# Designing a minibinder against a PadR-domain protein

Our target is the transcription regulator PadR N-terminal domain-containing protein.

Target sequence: MMRNIFMGFIRIHLLHHASEGEIFGAEMMAELRRHGYLISSGTLYPILHSLEKDGYLTRRDEVVRGKVRKYYRITEKGINALEDAKKKIQELTEEVM

Starting binder: SSSAIDKVEKLLKKMEEFGDAIDAFLFGDNSSSSSSSSSTTTTTTTTTTTAELLEKLEKYAKRLLKLYKKLKKEEG

This is the structural model for those sequences.
């Protein structure tokens, strides 16, 4: 019922944090839990992949302690989308609050 | 009591429309974007403000959904 609004919030969180610096999946899992999202890795990683595929994030791989870790960085397209989303967030807040 | 359900349904609908609008922005390449003059500016706002608003909206949406489920349970 409200799943698509929470998925939208999650995407905005990912873009927001990526705009502050590179992010990776485990870090974002912890961050989303702090915001009260009960999200699994089976949900989060496809979202990150989709954002990369659509051009909002770019990925680089790095080996950390023998494991490949995927770091994501926001693109110019992602920054533009984040700015548009910020406007929508403000409008919704004023409309419902 | 049924008036309360109507109010909650209206608010949930507005939040659902927001989710649809975000979906369109993130997946729809806006064709008319950048016609702005790079004006710059302004940006006075801070990123923390966005995160704060989003957190408030998240809590608000969760409370509404819980209340709606409770009201529907009492109705049915």

Every structure and binding effect here is predicted; nothing has been measured.

## Trial 1

We begin with K to F at position 14, E to D at 16 and E to Q at 58. The binder's K14 forms a salt bridge with target E95, E16 grazes target M1 and I5, and E58 hydrogen-bonds to target H13 and Y37.

The substitutions reduce predicted affinity, and no reliable pose emerges. Phenylalanine cannot keep the salt bridge, which may contribute.

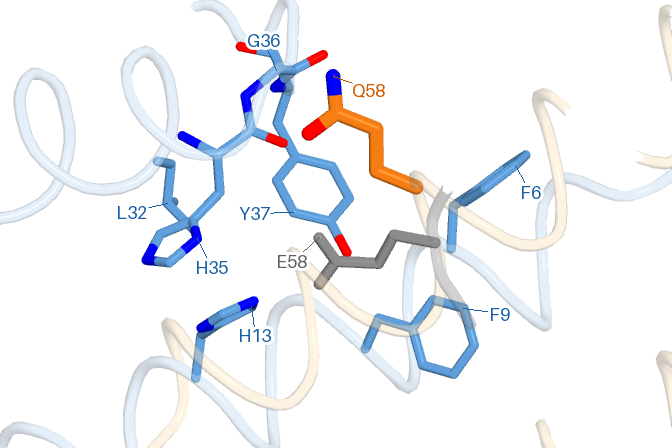
E to Q at 58, overlaid on the earlier pose near target H13 and Y37, with the old side chain gray, the new orange and target residues blue. The close-ups each come from a single predicted structure, whose polar contacts are dashed; a bond that most other predictions lack is treated as absent in the text.

## Trial 2

Next come L to V at position 53 and L to M at 65. These leucines touch target I89 and T93, and target M2, respectively.

The variant performs worse in prediction than the current lead, still our starting design. Its placement is uncertain, though the shorter valine might struggle to reach target I89.

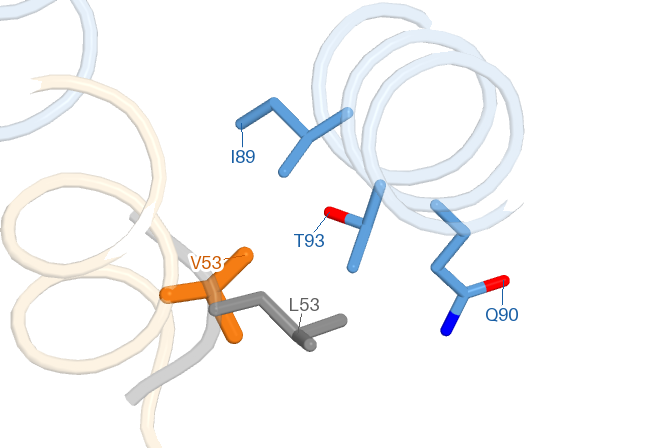
L to V at 53, beside target I89 and T93.

## Trial 3

Now take F to V at position 18, L to R at 54 and K to R at 62. Binder F18 and L54 share target F9 and I12, while K62 meets target F6 and G36.

Carrying these, the binder is predicted to bind worse, with no dependable pose. Shrinking one hydrophobic side chain and charging another plausibly spoils the packing.

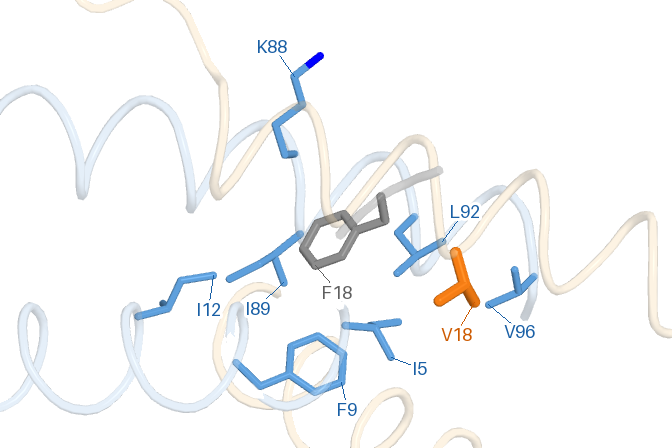
F to V at 18, overlaid on the earlier pose near target F9, I12 and L92.

## Trial 4

We try L to F at position 26 and E to H at 58. Binder L26 lies against target R11 and Y56; E58 hydrogen-bonds to target H13 and Y37.

The pair likely favors complex formation and becomes the current lead. Binder F26 adds target L15. Binder H58 gives up the glutamate's bonds, but nestles among target F6, F9, G36 and Y37 and hydrogen-bonds to the target's H35 backbone. A polar ring may suit this aromatic patch, though either substitution could explain the gain.

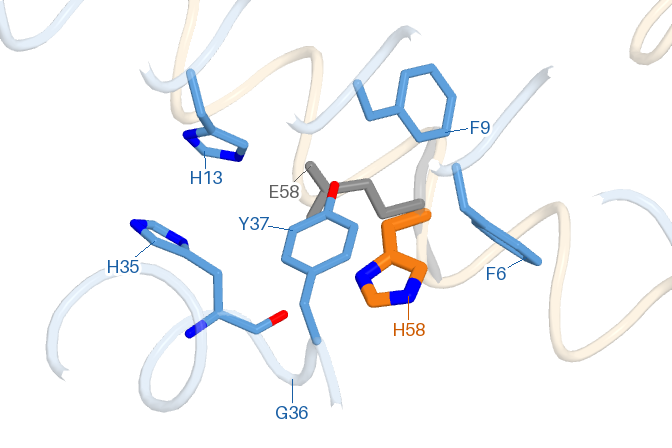
E to H at 58, among target F6, F9, H35 and Y37.

## Trial 5

Here we have F to Y at position 18 and E to R at 55. Binder F18 sits among target I5, F9, K88, I89 and L92; E55 just brushes target H35.

This is likely a major setback, and the pose is unresolved. Burying a hydroxyl among greasy residues may be costly, as may the charge reversal.

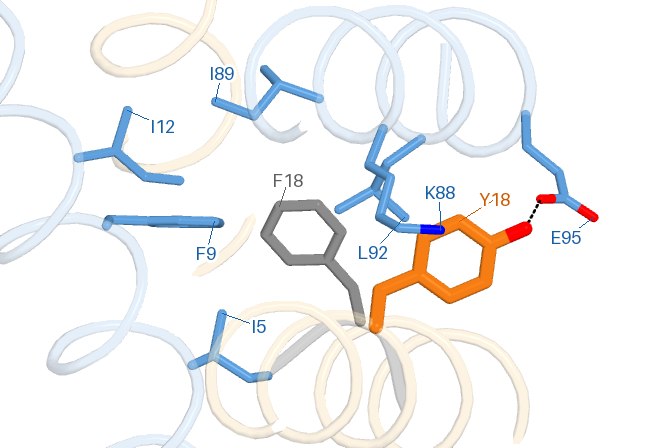
F to Y at 18, among target F9, I89 and L92.

## Trial 6

Consider G to S at position 19, which hardly touches target N4 and I5, and H to E at 58, in the target's aromatic patch.

The substitutions lower predicted affinity and leave no trustworthy pose. That fits a preference for histidine at 58, although the serine clouds the comparison.

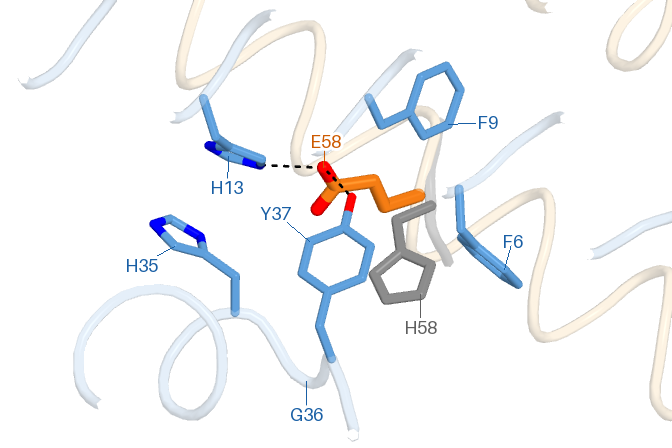
H to E at 58, near target F9, H35 and Y37.

## Trial 7

We combine F to Y at position 18, F to I at 26 and A to S at 51. Binder F18 occupies the hydrophobic patch around target F9, F26 contacts target R11, L15 and Y56, and A51 skims target H16.

Against the target, this variant is predicted to do worse than the current lead and cannot be placed reliably. Tyrosine at 18 is again a suspect, though never tested alone.

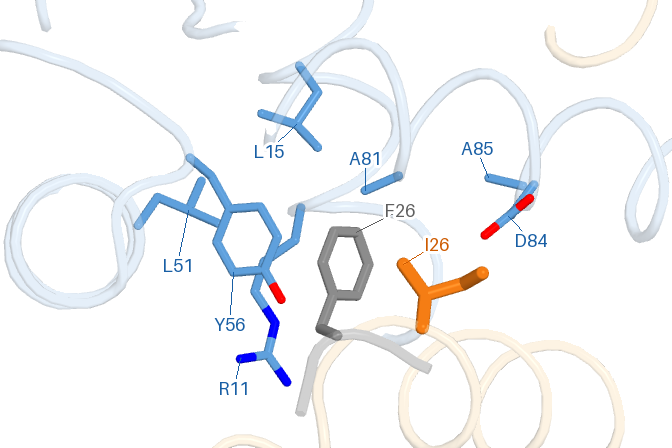
F to I at 26, near target R11, L15 and Y56.

## Trial 8

Three leucines change: L to S at position 53, L to I at 54 and L to D at 57. Together they cover target F9, I12, H13, I89, L92 and M97.

With these, the binder is expected to bind far worse, and no clear pose forms. Serine and aspartate probably strip this helix of needed hydrophobic surface.

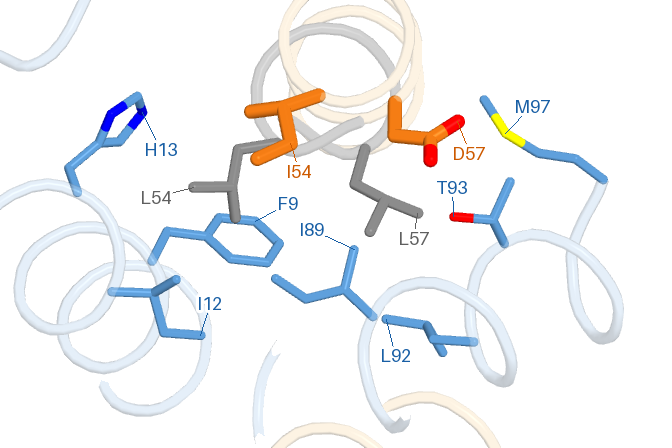
L to D at 57 and L to I at 54, overlaid on the earlier pose near target F9, I89 and L92.

## Trial 9

Next are L to P at position 54 and Y to F at 60. Binder L54 rests on target F9, I12, H13 and I89; Y60 hydrogen-bonds to the target's V96 backbone.

The pair likely disfavors complex formation strongly, and the pose is uncertain. Proline tends to break helices, and phenylalanine lacks tyrosine's hydrogen-bonding hydroxyl; either could matter.

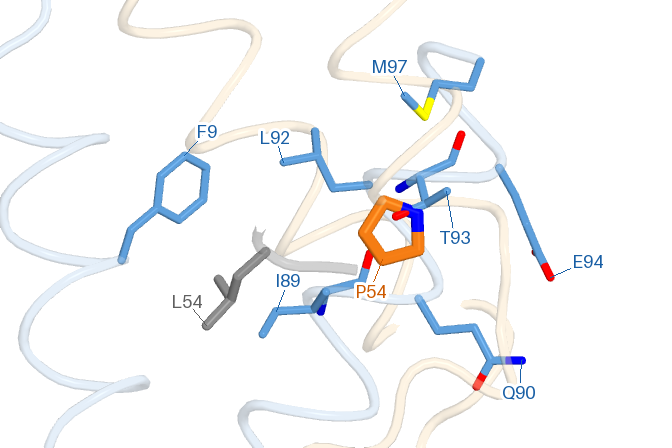
L to P at 54, overlaid on the earlier pose near target F9 and I89.

## Trial 10

Now we make D to N at position 23, D to S at 29 and L to F at 57. Binder D23 pairs with target R11, D29 sits in a loop without lasting target contact, and L57 touches target F9, L92 and M97.

This is likely a large step backward, with no convincing pose. Losing the salt bridge and crowding position 57 are both plausible causes.

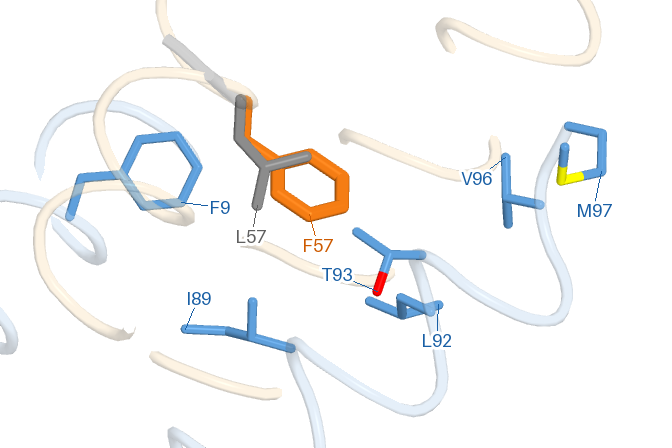
L to F at 57, near target F9, L92 and M97.

## Trial 11

Take D to N at position 20, T to L at 50 and L to V at 57. The original residues hydrogen-bond to target N4, touch target K86, and pack around target L92, respectively.

The substitutions sharply reduce predicted affinity and yield no settled pose. Valine may fill leucine's space poorly, but its effect is not isolated.

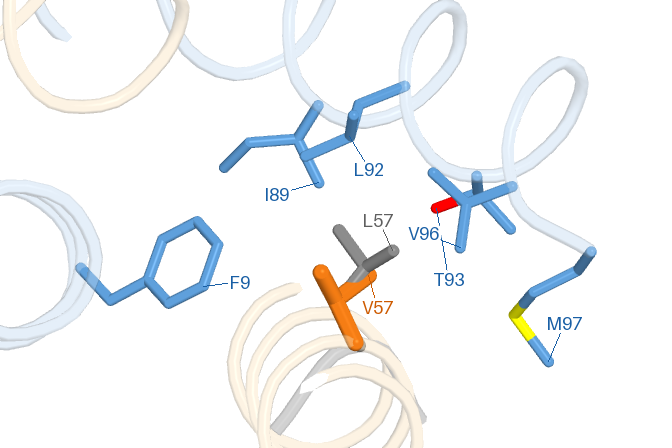
L to V at 57, near target F9, L92 and M97.

## Trial 12

We turn to M to Y at position 15 and E to D at 55. Binder M15 contacts target I5 and L92, while E55 barely reaches target H35.

This variant performs better in prediction and becomes the current lead. Binder Y15 keeps both contacts and adds target F9 and V96, and D55 hydrogen-bonds to target H35. The broad ring may cover more hydrophobic surface, and the shorter acid may align better.

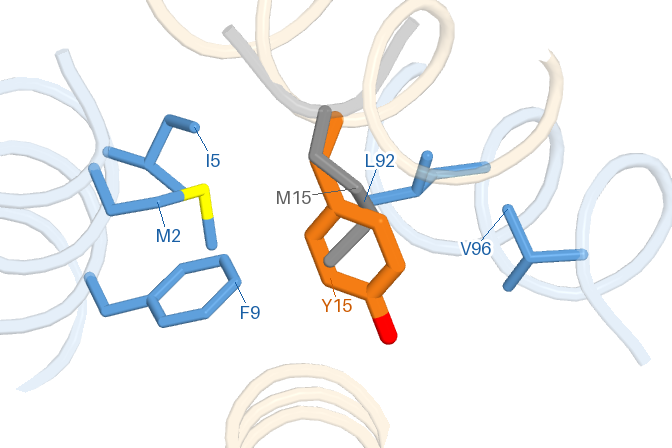
M to Y at 15, among target I5, F9, L92 and V96.

## Trial 13

Here are E to R at position 16 and F to V at 26. Binder E16 touches target M1; F26 packs against target R11, L15, L51 and Y56.

Carrying both, the binder is predicted to bind like the current lead, which we keep. Binder R16 only grazes target I5. Binder V26 shifts toward target A81, D84 and A85 while retaining its backbone bond to target Y56. Neighboring F27 picks up target L15 and Y56, perhaps compensating.

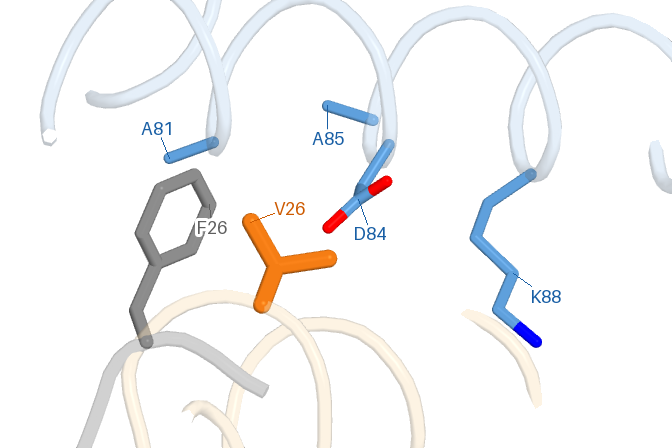
F to V at 26, with the old binder overlaid on the new pose near target A81, D84 and A85.

## Trial 14

We try L to I at position 11, against target V96, and L to F at 57, against target L92 and T93.

The pair likely disfavors complex formation by a wide margin. Binder I11 keeps its contact and F57 adds target F9 and I89, but Y60 loses target M97. The extra contacts do not explain the loss; perhaps the ring is too bulky.

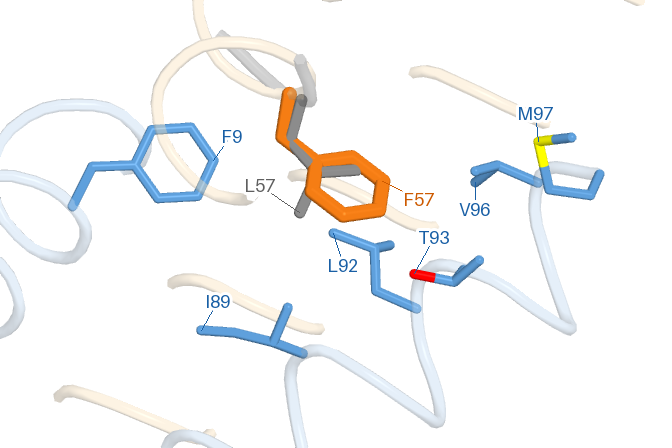
L to F at 57, among target F9, I89, L92 and T93.

## Trial 15

We repeat L to I at position 11 and L to F at 57, adding I to V at 22, where isoleucine touches target I12 and K88.

This too is likely a severe setback. Binder V22 trades those contacts for target G8, and F57 now also reaches target V96. Trimming position 22 offers no rescue, so suspicion stays on the repeated pair.

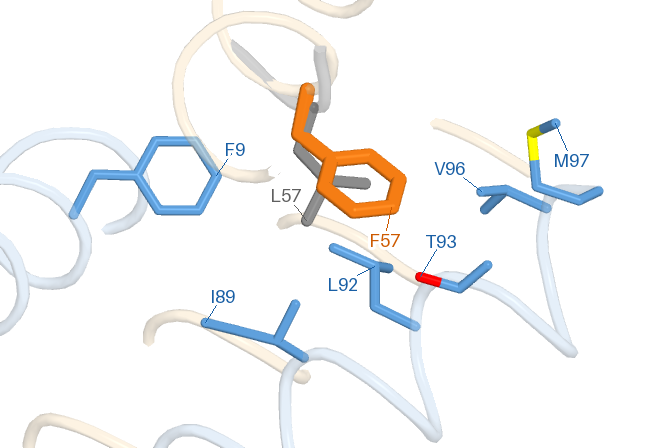
L to F at 57, beside target F9, L92 and V96.

## Trial 16

Now come F to L at position 26, F to K at 27 and A to M at 51. Both phenylalanines touch target R11, with F26 also covering target L15, L51 and Y56. Binder A51 is in faint contact with target H13, H16 and H35.

The substitutions enhance predicted affinity, giving a new current lead. Binder L26 retains target R11 and Y56, K27 skims target D54 and Y56, and M51 packs against target H13 and H16. Methionine's reach may help, and the ring at 26 appears dispensable.

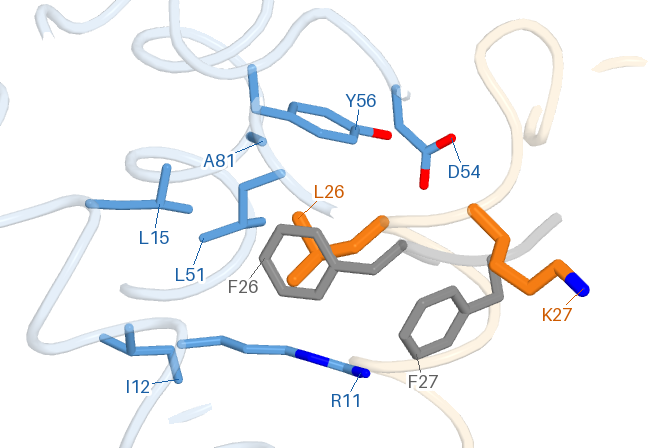
F to L at 26 and F to K at 27, near target R11, D54 and Y56.

## Trial 17

Consider G to K at position 19, T to Y at 44 and L to I at 65. Binder G19 scarcely meets target N4 and I5, T44 has no persistent target contact, and L65 touches target M2 and F6.

The variant is predicted to outperform the current lead and replaces it. Binder K19 packs against target N4 and I5, Y44 still makes no steady contact, and I65 keeps only target F6. Lysine may fill a gap and steady the helix better than glycine.

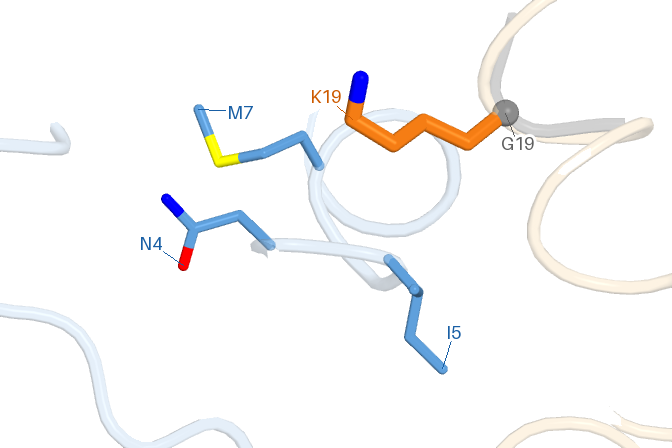
G to K at 19, beside target N4 and I5.

## Trial 18

We make L to Q at position 26, against target R11 and Y56, and A to K at 61, against target F6.

Carrying these, the binder is predicted to bind far worse, without a credible pose. Position 26 may need a nonpolar side chain, or lysine may crowd target F6.

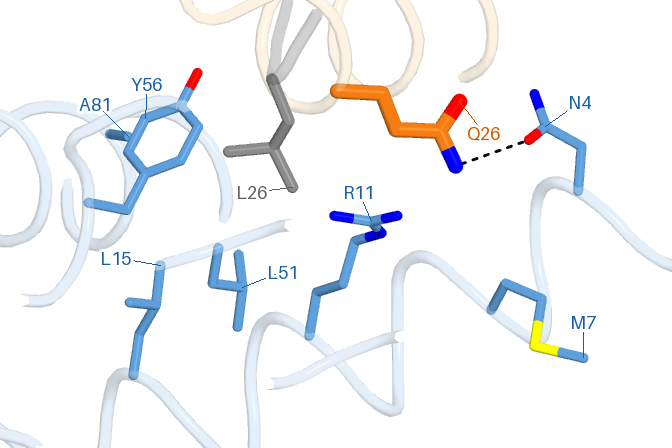
L to Q at 26, near target R11 and Y56.

## Trial 19

Take L to I at position 53, against target I89, and H to L at 58, in the aromatic patch beside target H35.

The pair likely disfavors complex formation. Both new residues preserve the packing, but binder L58 cannot hydrogen-bond to the target's H35 backbone, which may explain the decline.

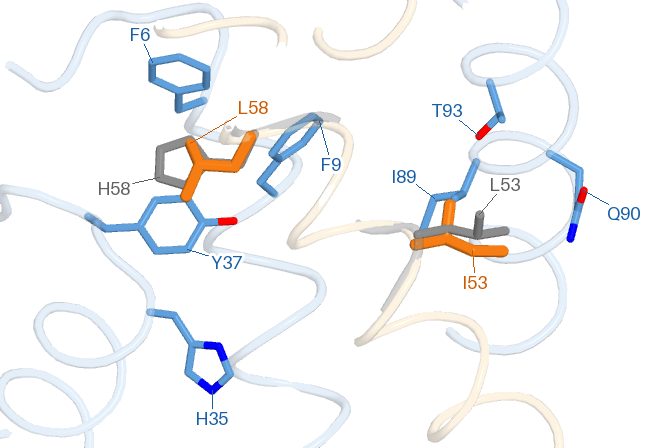
H to L at 58 and L to I at 53, near target H35, Y37 and I89.

## What the target wants

The best design comes from trial 17 and is predicted to bind far better than the start, with a confidently modelled interface. It carries Y15, K19, K27, Y44, M51, D55, H58 and I65, with leucine restored at 26.

Final binder: SSSAIDKVEKLLKKYEEFKDAIDAFLKGDNSSSSSSSSSTTTTYTTTTTTMELLDKLHKYAKRLIKLYKKLKKEEG

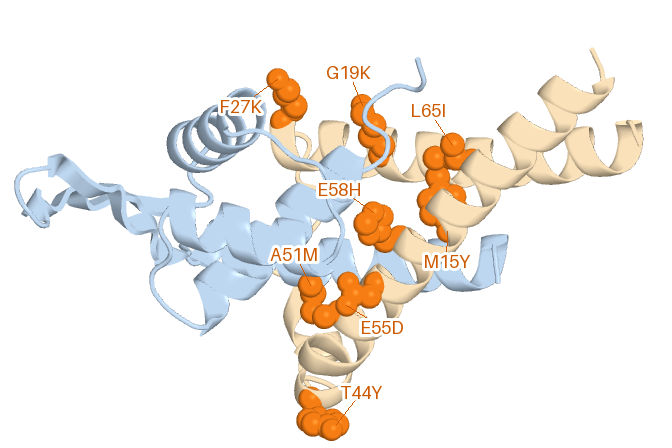
The final complex, with the target pale blue, the binder pale orange and side chains that differ from the start as orange spheres.

Because substitutions always came in groups, each positional preference is an inference. The predictions favor a hydrophobic core from two binder helices: Y15, F18, I22, L53, L54 and L57, covering target F9, I12, I89 and L92. They also favor a ring that can hydrogen-bond at 58, histidine here, and a short acid at 55, both engaging target H35.

Around that core, the favored binder has an acid at 23 for target R11, a nonpolar residue at 26 beside target Y56, and long side chains at 19 and 51 reaching target I5 and H16, respectively. Position 61 stays small against target F6.

The predictions argue against replacing binder F18, putting charge or proline at 54, or making 26 polar. Above all, they favor keeping leucine at 57: every variant with a larger, smaller or charged residue there fares far worse, even when it touches more of the target.